The target, probable nucleoredoxin 1-2 from Diprioninae (possibly one domain of it), has this sequence: MDMLRGQVVINHKYEAFLANDIINDVQFVLYYFSASWCPPCETFLPLMKRLAEEISRRKLLMQIFYVPSDHDQDEMFESFSKNHGQWFAVPVGPVTAKIRNKYHVHSIPTLIVVAKDGHLVTRIGRRELEEHGVGVLLLWFPDLDEESPGT

The starting design is a 70-residue minibinder: RRLLLSLPRETREELTREAAEEYGLEEVTVEAVVEYFFRREGLDPDGEYAPARRQAFGIQASLALKRLRA

Predicted complex (target, then binder):
């Protein structure tokens, strides 16, 4: 996750942290590409919130980072703090474009899932989440179902 | 374990008002407010986390100034 090295991220309280400190505690990162001005993003956001609630309920080692296409930090944060779930946002700035370019993101909303080691889990997470709901976690992470040690 | 780089909302609003009072509400820059944050919190401007704190304080100061001027 070297695109976020040295990068500050914010939570819904406008508290700032080093992204690396957050990434060090998880196995997977979910990049949520969106914008406050985007109507399809408003339609998709409830699914993201349900996904985040399930990640939290299961105590999965995963973190969502909102990558905004907004141009104004204040407008981005106003919407983020009011409408998003309990995750982190990348501040408006050049790093958001670098992340979009790395994963070839050409439309929003887009959901990209990446392992800590850098391998891509999915590039089409929006479609998969729309199709499967929170059950998509078993599609992305089949090992979540390995609670049966030899029955 | 996660190092909080930013100031609590009440503190950043108070210090932004103080900086604006000292330097002039319409004249004070985001950079000046950030340096005021370092000074008032007793933080070393060349310390280990200073670049990251400056980034965090810049975001906070920009918002606080915009709202104070509104």
């Amino acid at each position: 996750m070297d695109m976020l090295r040295g990068q500050v991220v914010i939570n819904h309280k406008y508290e700032a942290f080093l992204a690396n400190d957050i990434i060090n505690d998880v196995q997977f990162v979910l990049y949520y590409f969106s914008a406050s001005w985007c109507p399809p993003c408003e339609t998709f956001l409830p699914l993201m919130k349900r996904l985040a609630e399930e990640i939290s309920r299961r105590k999965l080692l995963m973190q969502i980072f909102y990558v905004p296409s907004d141009h104004d930090q204040d407008e981005m944060f106003e919407s983020f703090s009011k409408n998003h779930g309990q995750w982190f946002a990348v501040p408006v700035g050049p790093v958001t474009a670098k992340i979009r370019n790395k994963y070839h993101v050409h439309s929003i909303p887009t959901l990209i899932v990446v392992a800590k080691d850098g391998h891509l889990v999915t590039r089409i997470g929006r479609r998969e989440l729309e199709e499967h709901g929170v059950g998509v976690l078993l599609l992305w992470f089949p090992d979540l179902d390995e609670e049966s040690p030899g029955t | 374990r996660r190092l909080l780089l930013s100031l609590p909302r009440e503190t950043r609003e108070e210090l932004t008002r103080e900086a604006a009072e000292e330097y002039g509400l319409e004249e004070v820059t985001v950079e000046a407010v950030v340096e005021y944050f370092f000074r008032r919190e007793g933080l070393d401007p060349d310390g280990e986390y200073a670049p990251a704190r400056r980034q965090a304080f810049g975001i906070q100061a920009s918002l606080a100034l915009k709202r104070l001027r509104a």

The site centers on a target strand running from Tyr14 to Leu18, with Val8 nearby and an acidic patch around Asp72 and Asp74. The binder lays its own short strand alongside, pairing Leu5 with the target's Ala16 through backbone hydrogen bonds. Its third helix presents Gln55, Ile59, Gln60, Leu63 and Lys66 to the rest of the site. All structures and effects on binding here are a model's predictions, presumably sensible but not measured. Each round mutates the working design, the best binder so far.

Q: In round 1, what do Arg1Tyr, Leu3Met and Leu5Ile do together?

A: Predicted stability stays about the same, so the starting design remains. Positions 1 and 3 only graze the target before and after. Ile5, a branched residue well suited to strands, keeps the backbone pairing with the target's Ala16 and adds packing on its Val8.

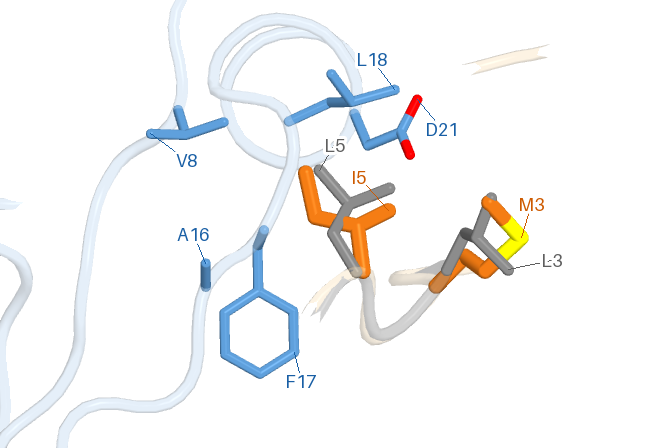
Leu5Ile and Leu3Met near the target's Val8, Ala16, Phe17, Leu18 and Asp21, with old side chains gray, new ones orange and target residues blue. The close-ups each come from a single predicted structure, whose polar contacts are dashed; only those that persist from model to model count as bonds in the text.

Q: How does the binder respond to Ser6Ile, Arg12Phe and Arg67His?

A: The trio is predicted to destabilize the complex severely, leaving no reliable binding arrangement. Ser6, in the binder's strand, hydrogen-bonds to the backbone of the target's Ala16, which an isoleucine side chain cannot do. That loss may matter, but the helical positions 12 and 67, both barely in contact, change too.

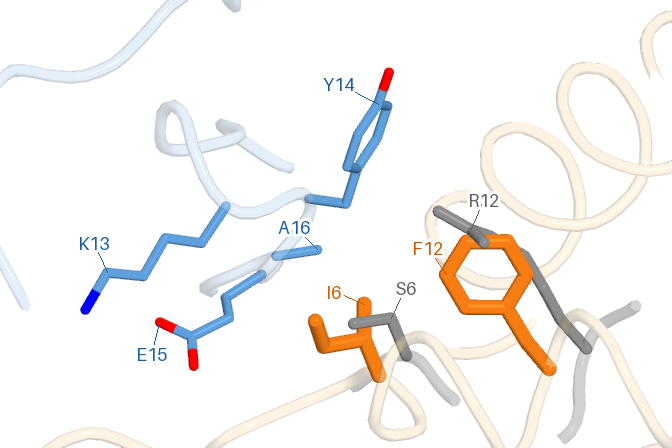
Ser6Ile and Arg12Phe beside the target's Lys13, Tyr14, Glu15 and Ala16.

Q: What follows from Leu5Met with Leu63Gly?

A: A large destabilization is predicted, and the binder can no longer be placed with confidence. Leu5 packs on the target's Ala16, Phe17 and Leu18, and Leu63 on its Tyr14 and Asp74. Methionine is more flexible than leucine, while glycine removes a side chain and tends to weaken helices. Either could be responsible.

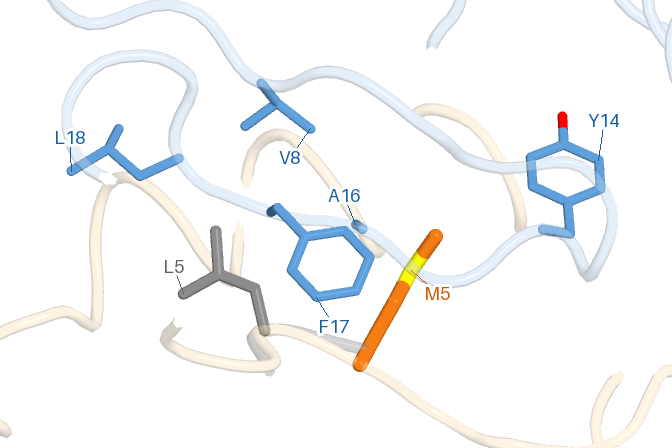
Leu5Met among the target's Val8, Tyr14, Ala16, Phe17 and Leu18.

Q: Round 4 pairs Leu3Ile with Ser62Glu. What happens?

A: The pair is predicted to stabilize the complex, and both enter the working design. Their own contacts explain little: position 3 still just brushes the target, and position 62 has no lasting contact. Elsewhere, the binder's Arg67 gains a salt bridge to the target's Asp74 as Lys66 loses one, and Gln55 gains packing on the target's Gln7.

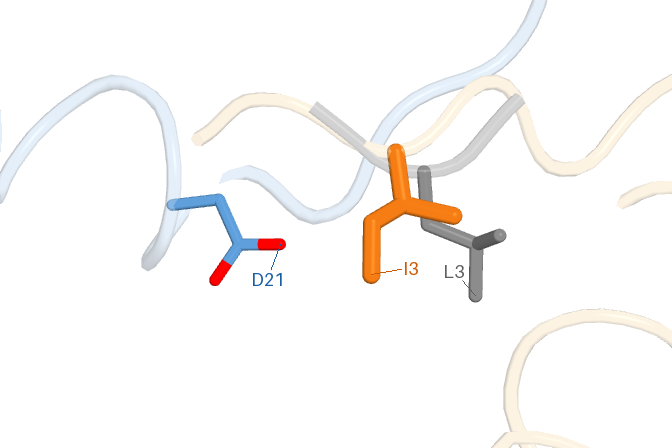
Leu3Ile near the target's Asp21.

Q: What about Leu63Ile alone, in the third helix?

A: The complex is predicted to be about as stable as before, and the mutation is not kept. Isoleucine retains the packing on the target's Tyr14 and Asp74 and reaches Gln73 and Phe77. The binder's Ile59 and Gln60 lose touch with Tyr14, perhaps cancelling the gain.

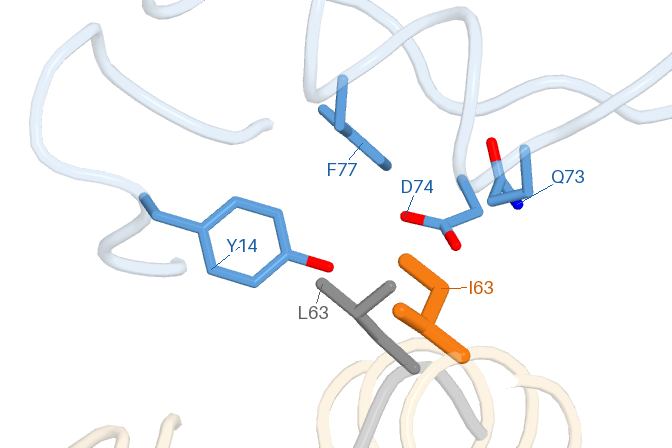
Leu63Ile with the target's Tyr14, Gln73, Asp74 and Phe77.

Q: How do Arg1His, Gln60Leu and Ala64Phe fare?

A: Together they are predicted to destabilize the complex greatly, and no trustworthy arrangement emerges. In the working design, Arg1 forms a salt bridge with the target's Asp25, Gln60 rests on its Tyr14, and Ala64 makes no steady contact. This round cannot tell the three effects apart.

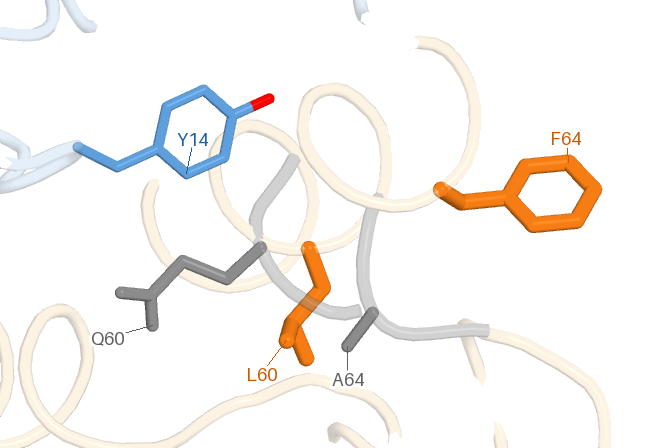
Ala64Phe and Gln60Leu near the target's Tyr14, with the variant laid onto the earlier design's pose.

Q: And if Arg1His is made by itself?

A: Predicted stability hardly moves, and Arg1 stays. Histidine, shorter and mostly uncharged, gives up the salt bridge to the target's Asp25, so that exposed pairing seems to be worth little. Round 6's result therefore probably involves the other mutations.

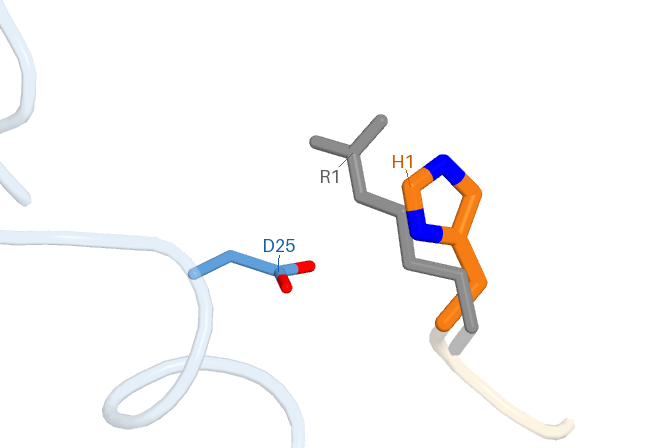
Arg1His beside the target's Asp25.

Q: Round 8 combines Arg1His, Glu27Asn and Leu63Ile. What is the result?

A: This combination is predicted to destabilize the complex and is dropped. His1 again lacks the salt bridge, and Ile63 reaches the target's Phe77 while the binder's Ile59 and Gln60 leave Tyr14. Those two mutations were each neutral alone, so the cost may lie in combining them or in Glu27Asn, a loop change without steady target contact.

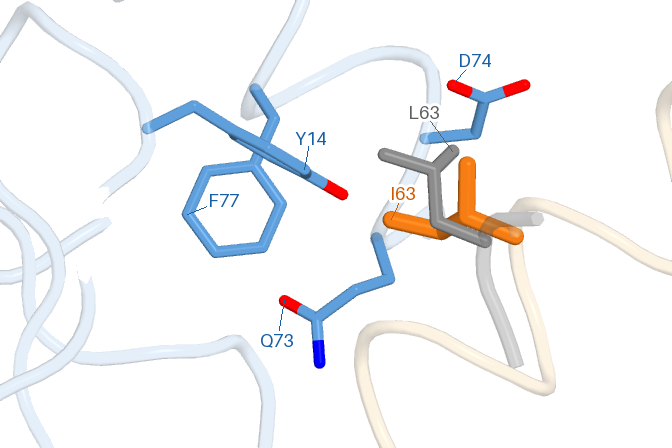
Leu63Ile against the target's Tyr14, Gln73, Asp74 and Phe77.

Q: What does Ala56Val do in the third helix?

A: It is predicted to destabilize the complex sharply, with no dependable placement of the binder. Ala56 packs directly on the target's Val8. Valine's extra methyl groups probably crowd that close fit, and its branching is also less comfortable in a helix.

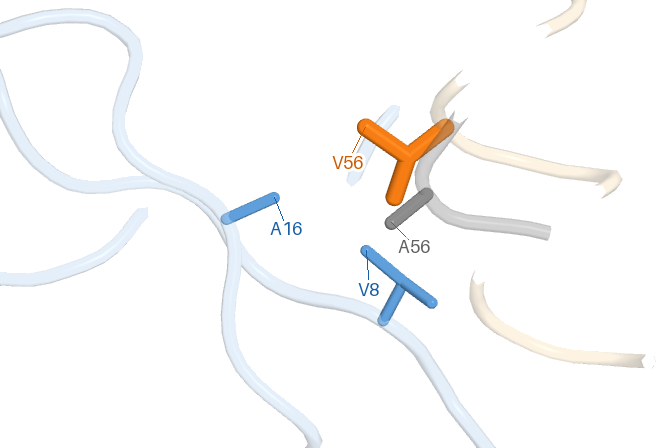
Ala56Val facing the target's Val8 and Ala16.

Q: Where do Glu41Gln, Gly58Ala and Leu63Ile lead?

A: Stabilization of the complex is predicted, and all three join the working design. Ile63 packs on the target's Tyr14, Gln73 and Asp74, and the binder's Ile59 regains Gln73, though Gln60 loses its packing on Tyr14. Positions 41 and 58, both helical, make no steady target contact. Alanine may firm up the helix where glycine was, but no single mutation can be credited.

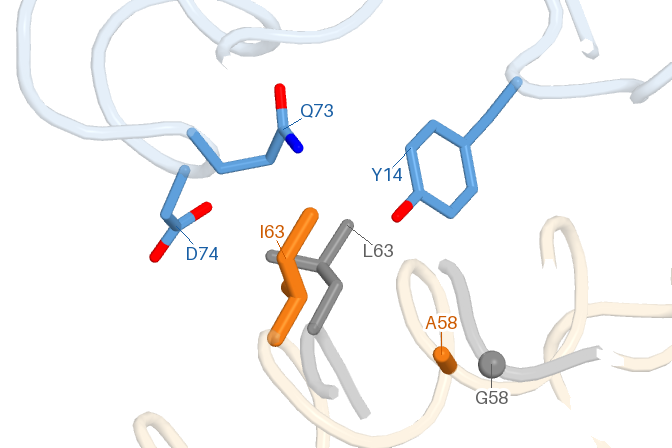
Leu63Ile and Gly58Ala, shown with the target's Tyr14, Gln73 and Asp74.

Q: Ile3Ala and Ile59Val both shorten a side chain. With what effect?

A: The predicted effect is a strong destabilization. Ile59 packs on the target's Ile10, Gln73 and Pro91, whereas valine no longer reaches Ile10. Position 3 remains at the fringe, and the binder's Glu62 gains a hydrogen bond to the target's Gln73. Lost hydrophobic packing at 59 is a plausible cause, though it is not tested separately.

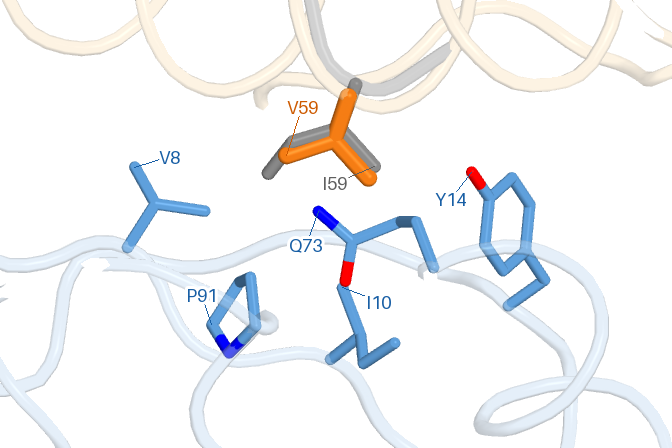
Ile59Val amid the target's Val8, Ile10, Tyr14, Gln73 and Pro91.

Q: What comes of Arg2Leu and Gln55Thr?

A: They are predicted to destabilize the complex substantially. Leu2 keeps arginine's packing on the target's Phe17 and Ile22 and adds Asp21 and Phe88. Thr55, however, loses glutamine's hydrogen bonds to the backbone of the target's Gly6 and Val8. Threonine is probably too short to make them, which makes it the likelier cause.

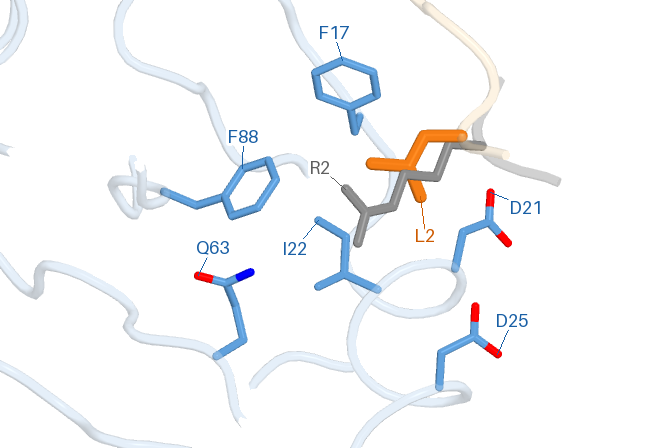
Arg2Leu near the target's Phe17, Asp21, Ile22, Asp25, Gln63 and Phe88.

Q: In round 13, how does Gln60Leu do on its own?

A: It is predicted to stabilize the complex and is carried forward. By now Gln60 only skims the target's Tyr14, while leucine packs against it, a good match of hydrophobic side chain and aromatic ring. The binder's opening segment also shifts in this model: Arg1 lies on the target's Phe17, Ile22 and Phe88, Ile3 on its Glu15 and Phe17, and Leu4 pairs with its Ala16. Round 6 included this mutation too, but with other partners and on an earlier design.

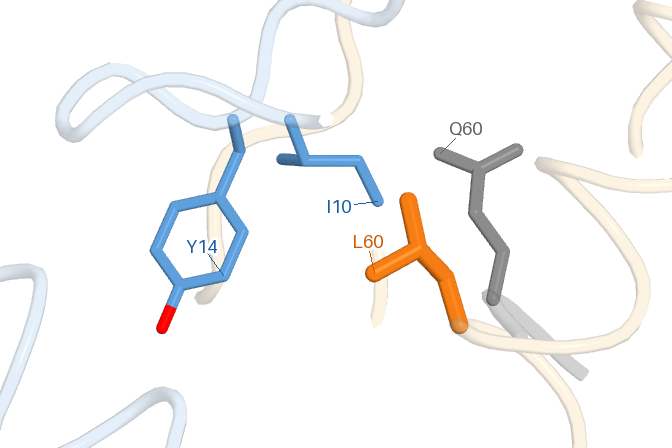
Gln60Leu with the target's Ile10 and Tyr14.

Q: What does Arg1His do on this working design?

A: Here it is predicted to destabilize the complex heavily. Histidine keeps contact with the target's Phe17 and Ile22 and hydrogen-bonds to Asp25, but loses Phe88. Arginine's long side chain now appears to serve as packing material, which could explain why the same mutation was harmless in round 7.

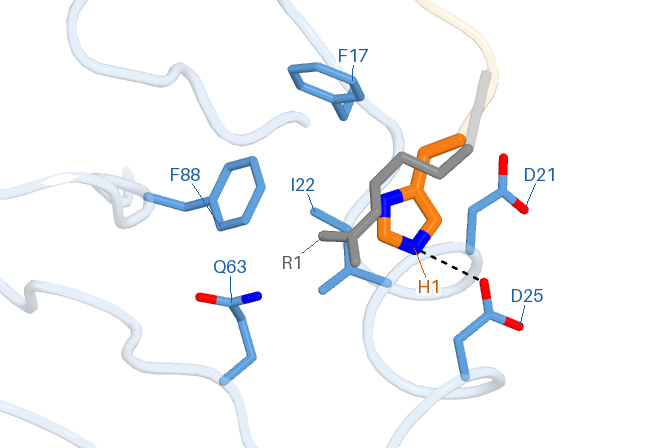
Arg1His among the target's Phe17, Asp21, Ile22, Asp25, Gln63 and Phe88.

Q: How is Leu4Trp received in the binder's strand?

A: The prediction is a much less stable complex. Leu4 pairs with the backbone of the target's Ala16 and packs on Ala16, Phe17 and Leu18. Tryptophan loses that pairing and lies on Glu15 and Phe17 instead, while the binder's Arg67 loses its salt bridge to the target's Glu78. The large ring seems to displace the strand.

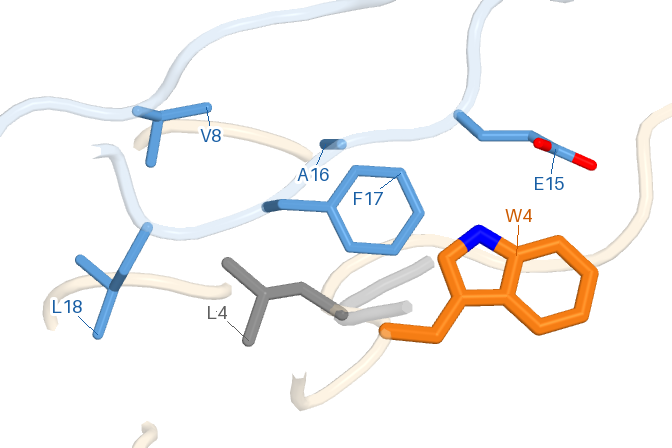
Leu4Trp along the target's Val8, Glu15, Ala16, Phe17 and Leu18.

Q: What happens with Ile3Val, just before that strand?

A: It is predicted to destabilize the complex markedly. Both residues pack on the target's Glu15 and Phe17, so the contacts do not account for the drop. Valine may simply cover that surface less fully.

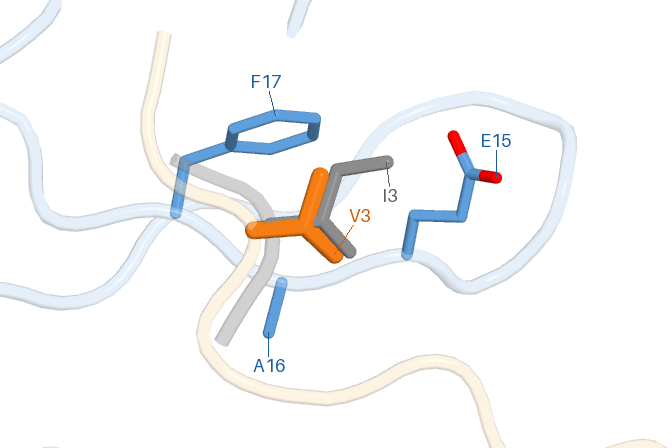
Ile3Val over the target's Glu15, Ala16 and Phe17.

Q: Does Tyr49His, in a binder loop, change anything?

A: Destabilization is predicted, though less than in the preceding round. Tyr49 has no steady target contact in this design, and histidine merely grazes the target's Leu18. The interface offers no clear explanation, and tyrosine may instead support the binder's own fold.

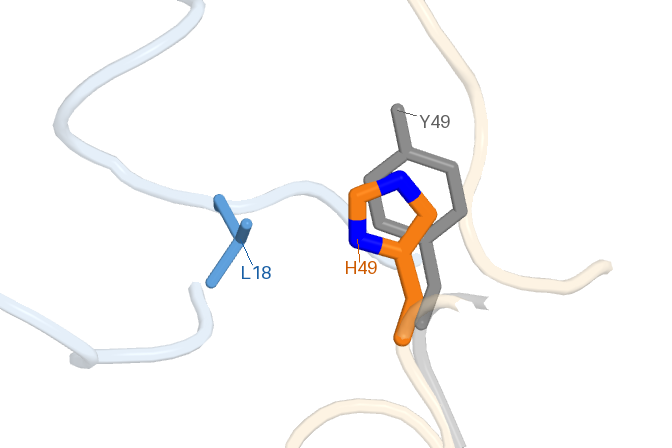
Tyr49His near the target's Leu18.

Q: What is the effect of Arg12Ala in the first helix?

A: Predicted stability is essentially unchanged, and Arg12 is retained. Alanine gives up arginine's packing on the target's Tyr14, but the binder's Arg9 moves onto that ring and Ser6 hydrogen-bonds to its backbone. These neighbors may make up the loss.

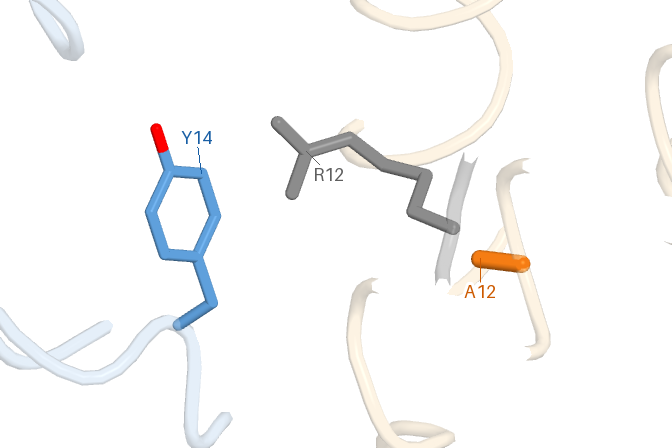
Arg12Ala beside the target's Tyr14.

Q: And Arg12Phe at the same position?

A: Phenylalanine is predicted to destabilize the complex greatly. It still packs on the target's Tyr14, as Arg9 now does, so lost contact is not the explanation. Since flexible arginine and small alanine both fit, a rigid, bulky ring may be hard to accommodate. It may also have contributed in round 2.

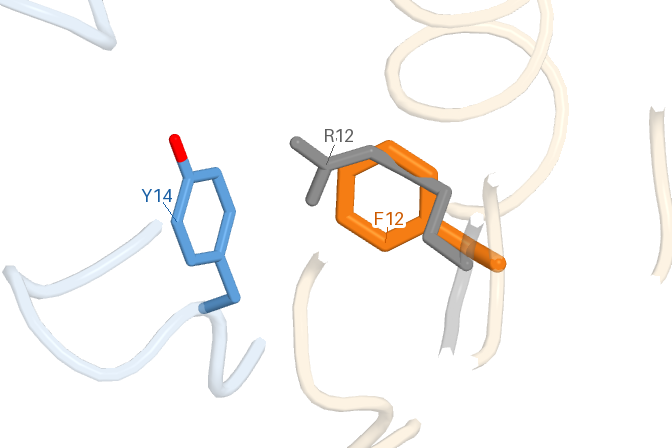
Arg12Phe next to the target's Tyr14.

The best design overall is the one from round 13, carrying Leu3Ile, Glu41Gln, Gly58Ala, Gln60Leu, Ser62Glu and Leu63Ile. It is predicted to form a far more stable complex than the starting design, with a confidently modelled interface.

Its sequence is: RRILLSLPRETREELTREAAEEYGLEEVTVEAVVEYFFRRQGLDPDGEYAPARRQAFAILAEIALKRLRA

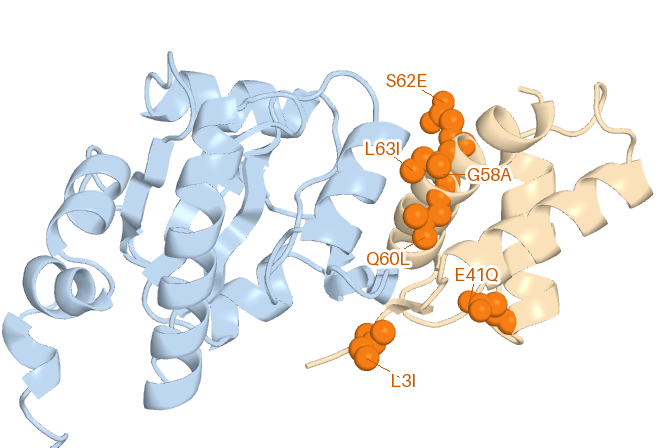
The whole final complex, with the target pale blue, the binder pale orange and side chains that differ from the start as orange spheres.

For this target, the predictions favor a binder strand whose backbone pairs with the target's Ala16 and Tyr14, here through Leu4, Leu5 and Leu7. Leucine suits position 4. Just before it, isoleucine at 3 and a long arginine at 1 cover the surface around the target's Phe17.

In the binder's third helix, they favor glutamine at 55 to reach the target backbone at Gly6 and Val8, a small alanine at 56 against Val8, and leucine at 60 on Tyr14. Isoleucines at 59 and 63 pack around the target's Gln73, although the evidence for 55, 59 and 63 comes largely from combined mutations. The binder's Lys66 and Arg67 supply positive charge to the target's Asp72, Asp74 and Glu78, a modelled pairing never tested alone.

The predictions argue against added bulk at binder positions 4 and 56, phenylalanine at 12, histidine at 49, and shorter side chains at 1 and 3 once these lie on Phe17. They favor side chains that fit closely while preserving the backbone hydrogen bonds.